# Reading a nanobody interface, one mutation at a time

An aspartate in a loop stands out at the edge of a mostly helical site on the target, known as Coil containing protein. The binder facing it is a nanobody (VHH) of 123 residues.

Target sequence: MATEIKGESMIKVDLQKAKALAHGVRRAKRTEKFAPLDIKATIPGEAVEAENQRQVIRETDQAAQLLIDDAVDVDELKQTLNSL

Starting nanobody: EVQLLESGGGEVQPGGSLRLSCAASGFTFSSYPLSWYRQAPGKQREWVSIITARGRANYAESVKGRFTISRDNAKNTLYLQMSSLRAEDTAVYYCARGKGPLGVLDNGDNAYWGQGTLVTVKP

Folding the sequences together gives this model.
């Protein structure tokens, strides 16, 4: 109700806040994906494959970061997060 | 039907340049982020670059400073300008669009792919 009378300034604050929350989700998902690979990277027979998989995660995370930063509304943010 | 068609590949000397194109049809081109990937012989396909619907770009570390992604929404065409080419850049290059609204994060079954264009950098 109150949000209808506050205008564009309120909408920008909400999107900026939503992006901050989305980056938090992105970083949490990255940490979850890295955890088992960090262990495998210390094992000589598994280290090369673990590092290859970590590189894929880093690049995917960089793309997600760019998509979150570039989003113009909450619907785009939600769709980016649903792809993680 | 979503279609992506890469072109512009060929043989080039080390230090040379090429521009790849990806002609797109079957979707609202300007609404989607787009990516380049490449696959060298005997290797897994790897991400090269992404451009957002609004034109912001990012690159794999191995190509930063040498490659530039761009798009021309009036021509429904994605580009990859490659410079300072090296032997390790030899690969089949693919453009890709995610099947979801922002599917650039998918590396397999959730993307539309072109047929690819071969870039060979001579030793």
């Amino acid at each position: 109700m109150a949000t209808e009378i506050k205008g564009e300034s309120m909408i920008k604050v909400d999107l900026q806040k939503a992006k901050a929350l989305a980056h938090g989700v992105r970083r949490a998902k990255r940490t979850e994906k890295f955890a088992p690979l960090d262990i495998k990277a210390t094992i000589p027979g598994e280290a090369v494959e673990a590092e290859n998989q970590r590189q894929v995660i880093r690049e995917t995370d960089q793309a997600a970061q760019l998509l979150i930063d570039d989003a113009v509304d909450v619907d785009e943010l939600k769709q980016t997060l649903n792809s993680l | 039907e979503v279609q992506l068609l890469e072109s512009g590949g060929g043989e080039v000397q080390p230090g040379g340049s090429l521009r790849l194109s990806c002609a797109a049809s079957g979707f609202t081109f300007s609404s989607y982020p787009l990516s380049w990937y490449r696959q060298a012989p005997g290797k897994q396909r790897e991400w090269v670059s992404i451009i957002t619907a609004r034109g912001r770009a990012n690159y794999a570390e191995s190509v930063k400073g040498r490659f530039t992604i761009s798009r021309d929404n009036a021509k429904n065409t994605l580009y990859l300008q490659m410079s300072s080419l090296r032997a390790e850049d030899t690969a089949v290059y693919y453009c890709a669009r995610g099947k979801g609204p922002l599917g650039v994060l998918d590396n397999g079954d959730n993307a539309y792919w072109g047929q690819g264009t071969l870039v060979t950098v001579k030793p």

In the starting model, that aspartate, the target's Asp70, meets Thr52, Arg54 and Arg56 of CDR2, one of the nanobody's three binding loops. The target's Leu67 lies against residues from all three loops. Numbering runs sequentially along each chain and follows no antibody scheme.

All structures, and all verdicts on whether binding rises, falls or holds, are computed rather than measured. Each mutant is made from, and compared with, the current lead, the best nanobody up to that point.

## Glutamate in place of Gly103

Problem: What happens when this CDR3 glycine acquires an acidic side chain?

Solution: Predicted affinity rises sharply, and the mutant becomes the current lead. Glycine has no consistent partner, whereas glutamate rests against the target's Ser83. The binder's Gln44 gains a hydrogen bond to the backbone of target Asn52, and its Leu102 backbone gains one to target Thr80. Replacing flexible glycine may steady the loop; no salt bridge appears that would credit the charge.

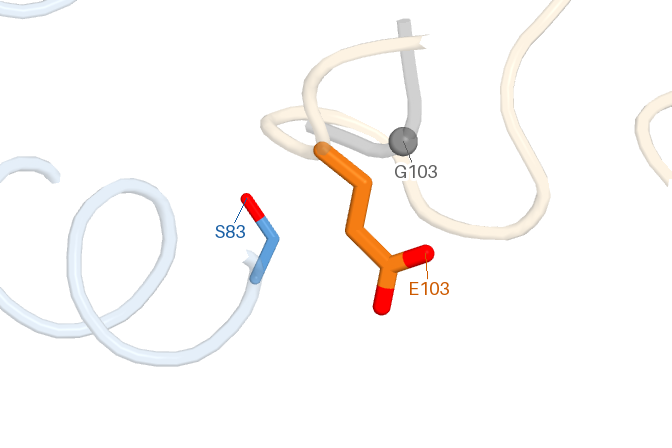
Glutamate in place of Gly103 beside target Ser83, with the old residue gray, the new one orange and the target blue. The close-ups each come from a single predicted structure, whose polar contacts are dashed; the text counts only contacts that most of the models share.

## Glutamate in place of Asp106

Problem: Does lengthening a CDR3 acid by one carbon matter?

Solution: The mutant is expected to be a weaker binder. Aspartate only grazes the target's Val56 and Thr60, while glutamate forms a salt bridge with its Lys33. These contacts do not explain the loss, but they show that a new ion pair guarantees no gain.

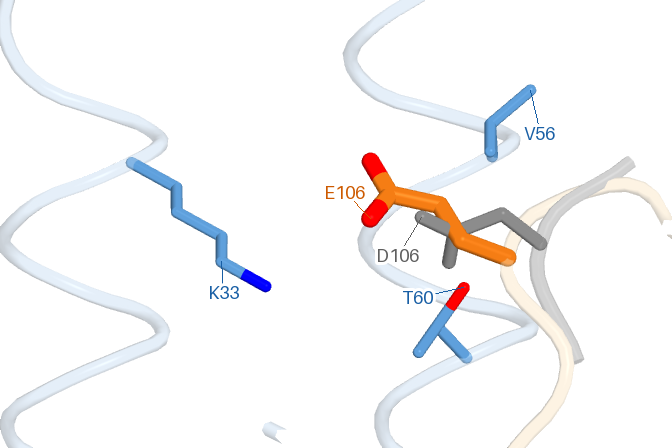
Glutamate in place of Asp106, with target Lys33, Val56 and Thr60.

## Arginine in place of Pro33

Problem: How does a long, positive side chain fare in CDR1?

Solution: Computed binding goes down. Arginine lies against the target's Leu67 as proline does, but the binder loses its Gln44 hydrogen bond and the contact of its Asn107 with target Val56. A bulky, charged residue is probably a poor neighbor for leucine.

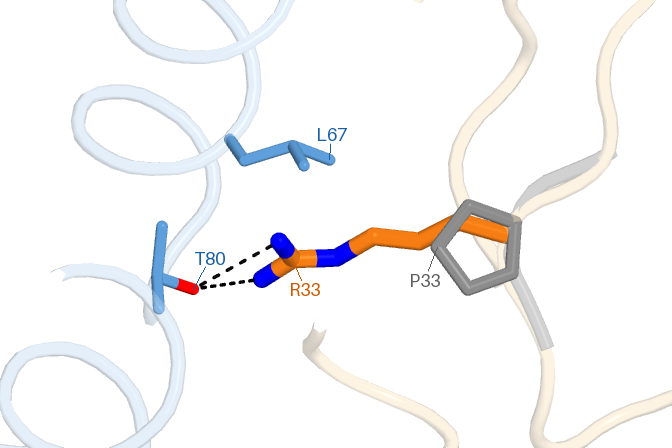
Arginine in place of Pro33, with target Leu67 and Thr80.

## Phenylalanine in place of Val104

Problem: What does an aromatic ring do at this CDR3 position?

Solution: It is predicted to impair binding severely. Valine nestles against the target's Thr60, Ala64 and Leu84, and its backbone hydrogen-bonds to target Ser83. Phenylalanine keeps that bond but trades Leu84 for target Ala63. Two framework hydrogen bonds also disappear: that of binder Gln44, and one from the binder's Trp47 backbone to target Glu59. The ring may be too large to let the nanobody settle.

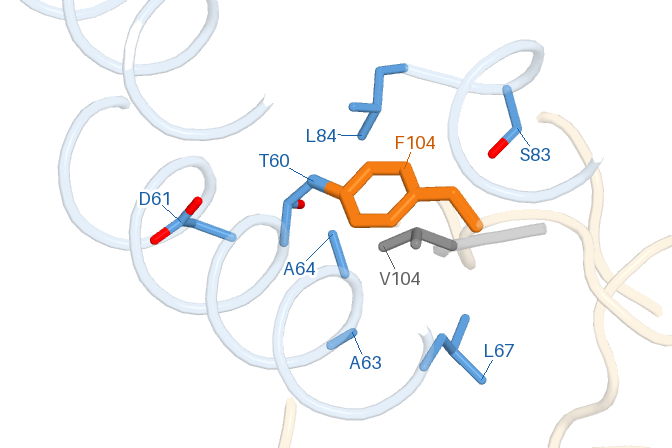
Phenylalanine in place of Val104, with target residues including Thr60, Ala63, Ala64, Ser83 and Leu84.

## Glycine in place of Val104

Problem: What if the same position has no side chain?

Solution: Predicted affinity falls steeply. Glycine sustains none of valine's contacts, not even the backbone bond to target Ser83. It likely removes nonpolar packing and loosens CDR3 at once.

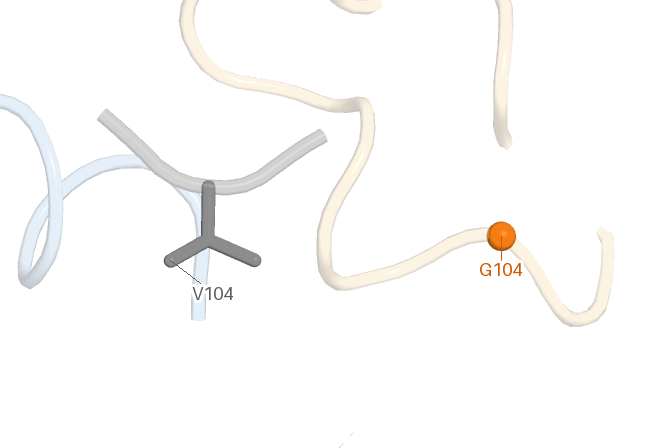
Glycine in place of Val104, with the old binder superimposed on the new pose.

## Tyrosine in place of Val104

Problem: How does a ring bearing a hydroxyl compare with valine?

Solution: The mutation is computed to be unfavorable. The nanobody shifts on the target, tyrosine finds no lasting substitute for valine's contacts, and both framework hydrogen bonds go. Excess bulk is again a plausible cause.

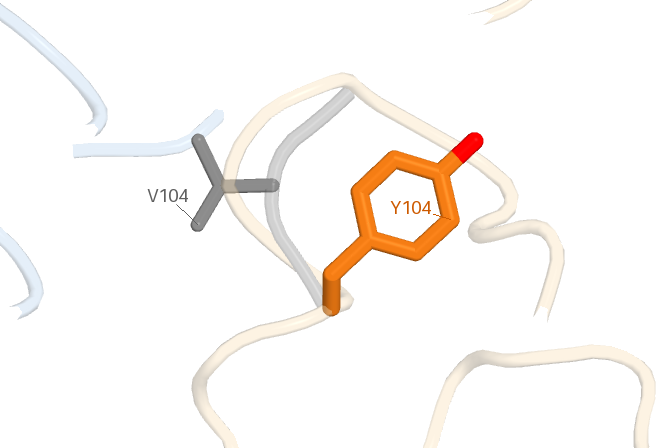
Tyrosine in place of Val104, with the old binder superimposed on the new pose.

## Threonine in place of Val104

Problem: What follows when one of valine's methyl groups becomes a hydroxyl?

Solution: A weaker binder is expected. Despite its similar shape, threonine holds no stable contact with the target, and the two framework hydrogen bonds are lost. The position seems to need nonpolar character as well as a suitable size.

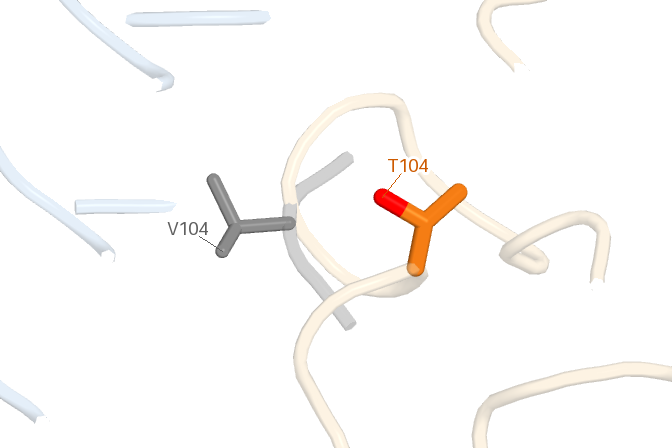
Threonine in place of Val104, with the old binder superimposed on the new pose.

## Threonine in place of Arg54

Problem: How does CDR2 respond to a short, neutral residue here?

Solution: Computed binding drops a long way. Arginine forms salt bridges with the target's Asp70 and Glu76, hydrogen-bonds to the Asp70 backbone and leans on target Val72. Threonine touches and hydrogen-bonds to Asp70 alone, and both framework bonds vanish. It apparently lacks the reach and charge to span the two acids.

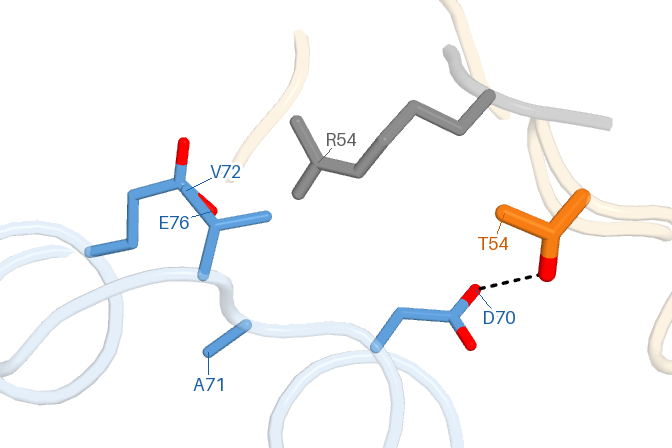
Threonine in place of Arg54, with target Asp70, Ala71, Val72 and Glu76.

## Tyrosine in place of Asn58

Problem: What comes of exchanging an amide for a phenol late in CDR2?

Solution: The exchange is computed to be strongly unfavorable. Asparagine sits against the target's Leu66; tyrosine instead contacts and hydrogen-bonds to its Gln62. The binder's Trp47 loses its own contact with Gln62, and both framework bonds break, suggesting that the ring displaces useful neighbors.

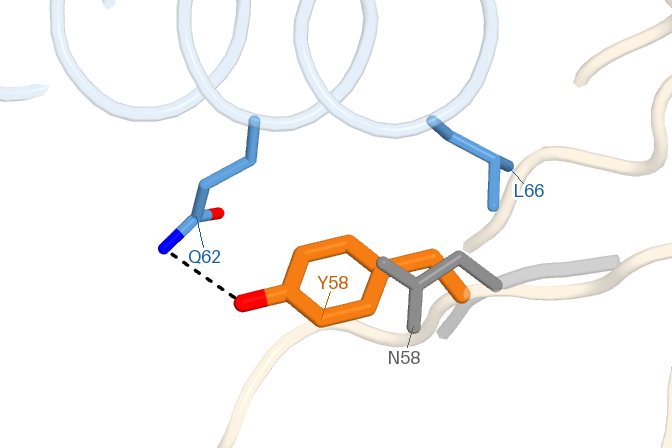
Tyrosine in place of Asn58, with target Gln62 and Leu66.

## Alanine in place of Pro33

Problem: What is the effect of reducing the CDR1 proline to a methyl side chain?

Solution: This mutant is expected to be a stronger binder, and it becomes the current lead, retaining Glu103. Alanine only brushes the target's Leu67, against which proline packs, but binder Ile50 now meets target Ala63 and binder Arg56 meets target Asp69. The smaller residue may give CDR2 room to settle closer.

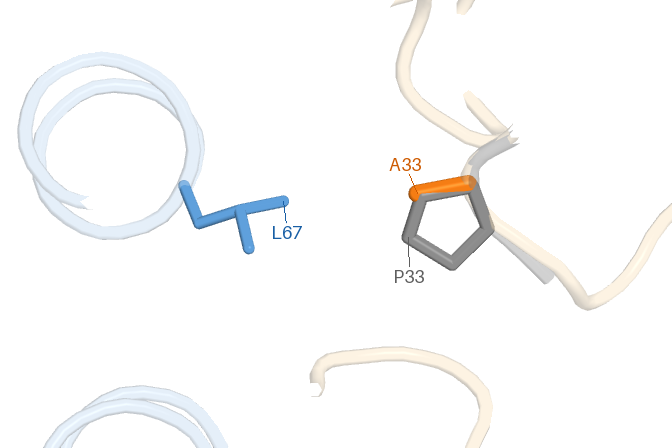
Alanine in place of Pro33, with target Leu67.

## Threonine in place of Ala57

Problem: Does a small polar branch make a difference at this CDR2 position?

Solution: Predicted affinity stays about level, so the current lead keeps alanine. Either residue merely skims the target's Leu66, and no other contact changes.

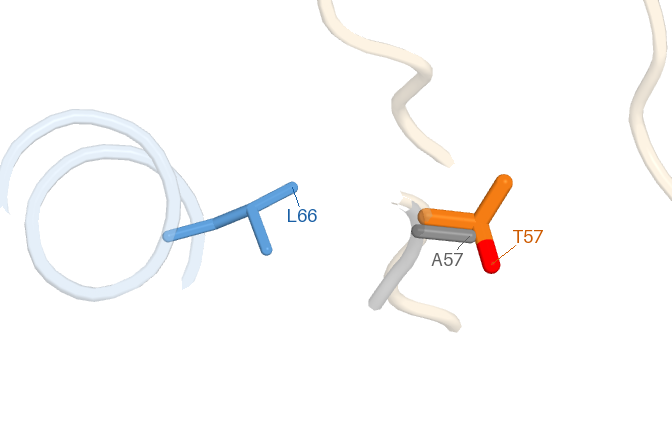
Threonine in place of Ala57, with target Leu66.

## Tyrosine in place of Arg54

Problem: What happens when this CDR2 arginine becomes aromatic?

Solution: The mutation is predicted to impair binding greatly. The mutant cannot be placed reliably on the target, so its contacts are unknown. A neutral ring cannot reproduce arginine's salt bridges to target Asp70 and Glu76, which may account for the loss.

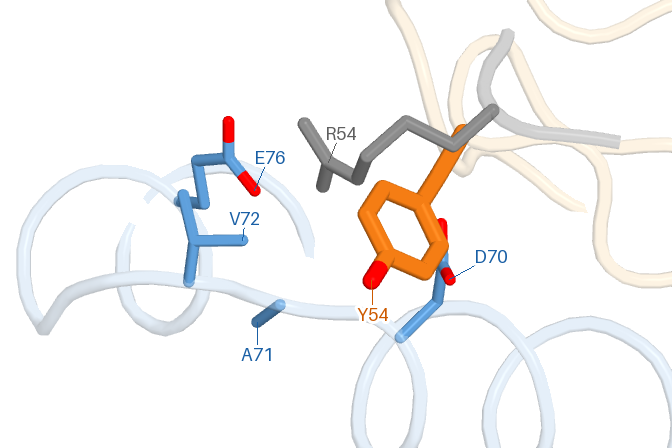
Tyrosine in place of Arg54, overlaid on the earlier design's pose with target Asp70, Ala71, Val72 and Glu76.

## Threonine in place of Val104, alongside Ala33

Problem: How does this CDR3 mutation behave now that the binder carries Ala33?

Solution: Computed binding again goes down. This time threonine keeps valine's packing with the target's Thr60, Ala63 and Ala64, but loses target Leu84 and the backbone bond to target Ser83. The same outcome in two backgrounds supports a preference for a nonpolar side chain.

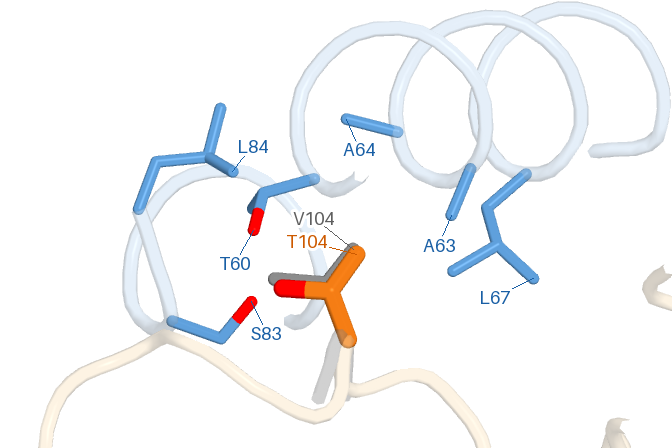
Threonine in place of Val104, with target residues including Thr60, Ala63, Ala64, Ser83 and Leu84.

## Isoleucine in place of Ala57

Problem: What does a larger aliphatic side chain bring to this part of CDR2?

Solution: Predicted affinity falls. Like alanine, isoleucine hardly reaches the target's Leu66, and in CDR3 the backbone of binder Leu105 loses a hydrogen bond to target Thr60. The added bulk may disturb how the nanobody sits.

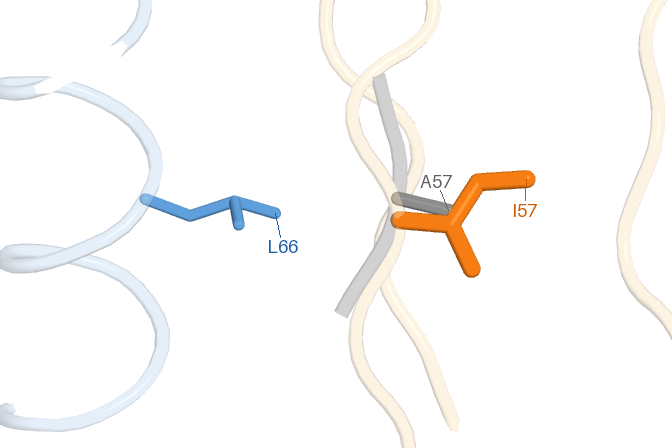
Isoleucine in place of Ala57, with target Leu66.

## Phenylalanine in place of Tyr59

Problem: Does removing the hydroxyl from this CDR2 ring change anything?

Solution: Computed binding is essentially unchanged, and the mutation is not carried forward. Both rings make only glancing contact with the target's Gln62, so the hydroxyl appears to contribute little.

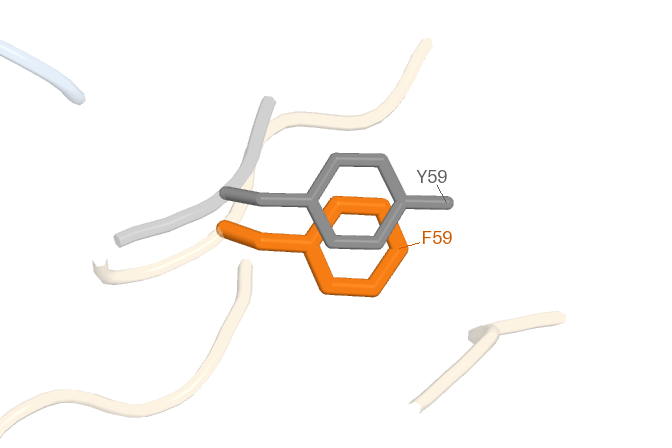
Phenylalanine in place of the binder's Tyr59, seen close up.

## Histidine in place of Arg54

Problem: How does an imidazole compare with the guanidinium group in CDR2?

Solution: Histidine is computed to be unfavorable. It touches the target's Asp70 and Val72 and hydrogen-bonds to its Glu76, but both salt bridges are gone, and binder Arg56 lets go of target Asp69. Shorter and mostly neutral, histidine seems to do only part of arginine's job.

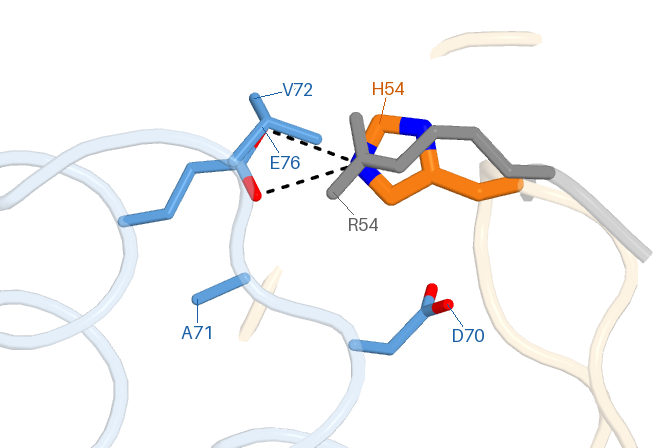
Histidine in place of Arg54, with target Asp70, Ala71, Val72 and Glu76.

## Tyrosine in place of Thr52

Problem: What if this CDR2 position carries its hydroxyl on an aromatic ring?

Solution: A much weaker binder is expected. Threonine fits against the target's Leu66 and Asp70 and hydrogen-bonds to the latter. No trustworthy arrangement of the complex emerges for tyrosine, so crowding of that snug spot is only an inference.

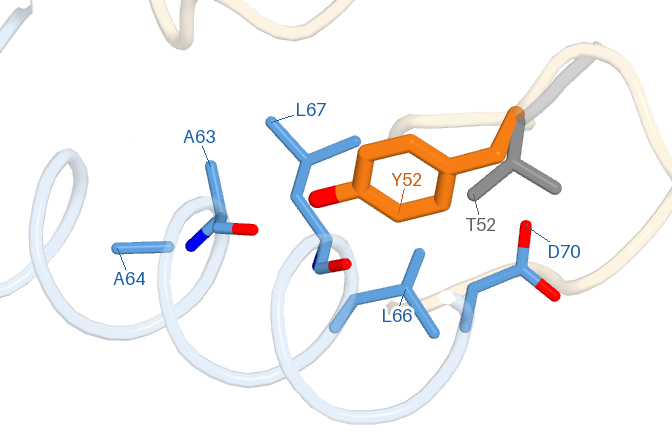
Tyrosine in place of Thr52, overlaid on the earlier design's pose with target residues including Leu66, Leu67 and Asp70.

## Phenylalanine in place of Ala57

Problem: What results from adding a phenyl ring to this CDR2 alanine?

Solution: The ring is predicted to impair binding. Contact with target Leu66 remains marginal, and the bond from binder Leu105 to target Thr60 is lost, as with isoleucine. Since threonine is tolerated, the position seems to disfavor larger hydrophobic residues.

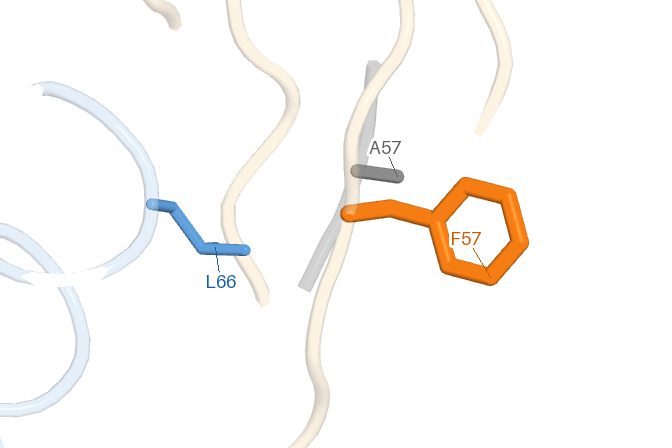
Phenylalanine in place of Ala57, with target Leu66.

## Proline in place of Ala53

Problem: How does CDR2 take a residue that restricts its backbone?

Solution: Computed binding goes up, making this mutant the current lead. Neither alanine nor proline consistently touches the target, and binder Arg56 even loses its contacts with target Asp69, so the contacts offer no explanation. Proline may hold its neighbors, Thr52 and Arg54, in a useful conformation.

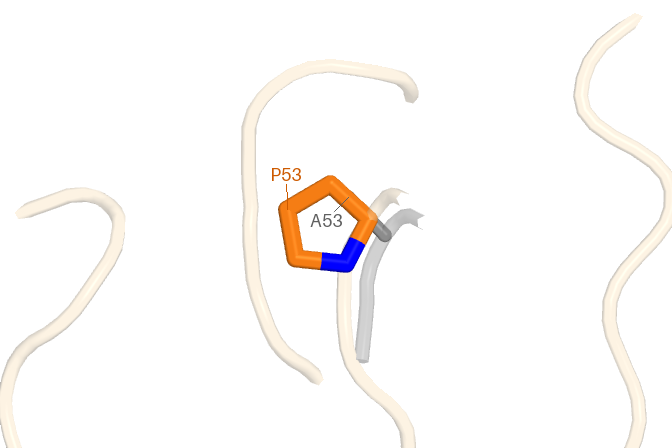
Proline in place of the binder's Ala53, seen close up.

## The design with Ala33, Pro53 and Glu103

The best design overall combines alanine in place of Pro33, proline in place of Ala53 and glutamate in place of Gly103. Its predicted affinity is far above that of the starting nanobody, and its interface is modelled with confidence.

Final sequence: EVQLLESGGGEVQPGGSLRLSCAASGFTFSSYALSWYRQAPGKQREWVSIITPRGRANYAESVKGRFTISRDNAKNTLYLQMSSLRAEDTAVYYCARGKGPLEVLDNGDNAYWGQGTLVTVKP

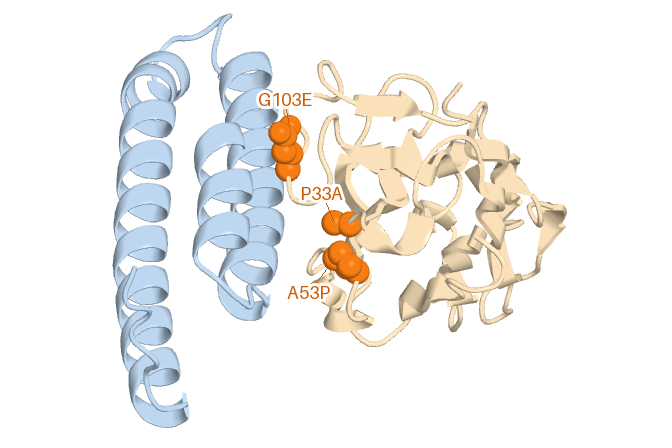
The whole final complex, with the target pale blue, the binder pale orange and the side chains that differ from the start as orange spheres.

## What this target wants from a binder

Around the target's Asp70, the predictions favor a compact hydrogen-bonding threonine at binder position 52 and an arginine at 54, long and positive enough to reach target Glu76 as well. Binder Arg56 adds another salt bridge to Asp70, though no mutant tests it.

Against the target's Thr60, Ala63 and Ala64, they favor a small, branched, nonpolar valine at binder position 104. Backbone hydrogen bonds from the binder's Leu102, Val104 and Leu105 secure CDR3 in the model, while its Gln44 and Trp47 extend the interface onto the framework. In supporting roles, the binder does best with a small alanine at 33, proline at 53 and glutamate rather than glycine at 103.

The predictions argue against removing the binder's charge at 54, putting tyrosine at 52 or 58, or using aromatic residues, glycine or threonine at 104. They also disfavor arginine at 33, large hydrophobic residues at 57 and glutamate at 106. Any new contact has to be weighed against those lost elsewhere.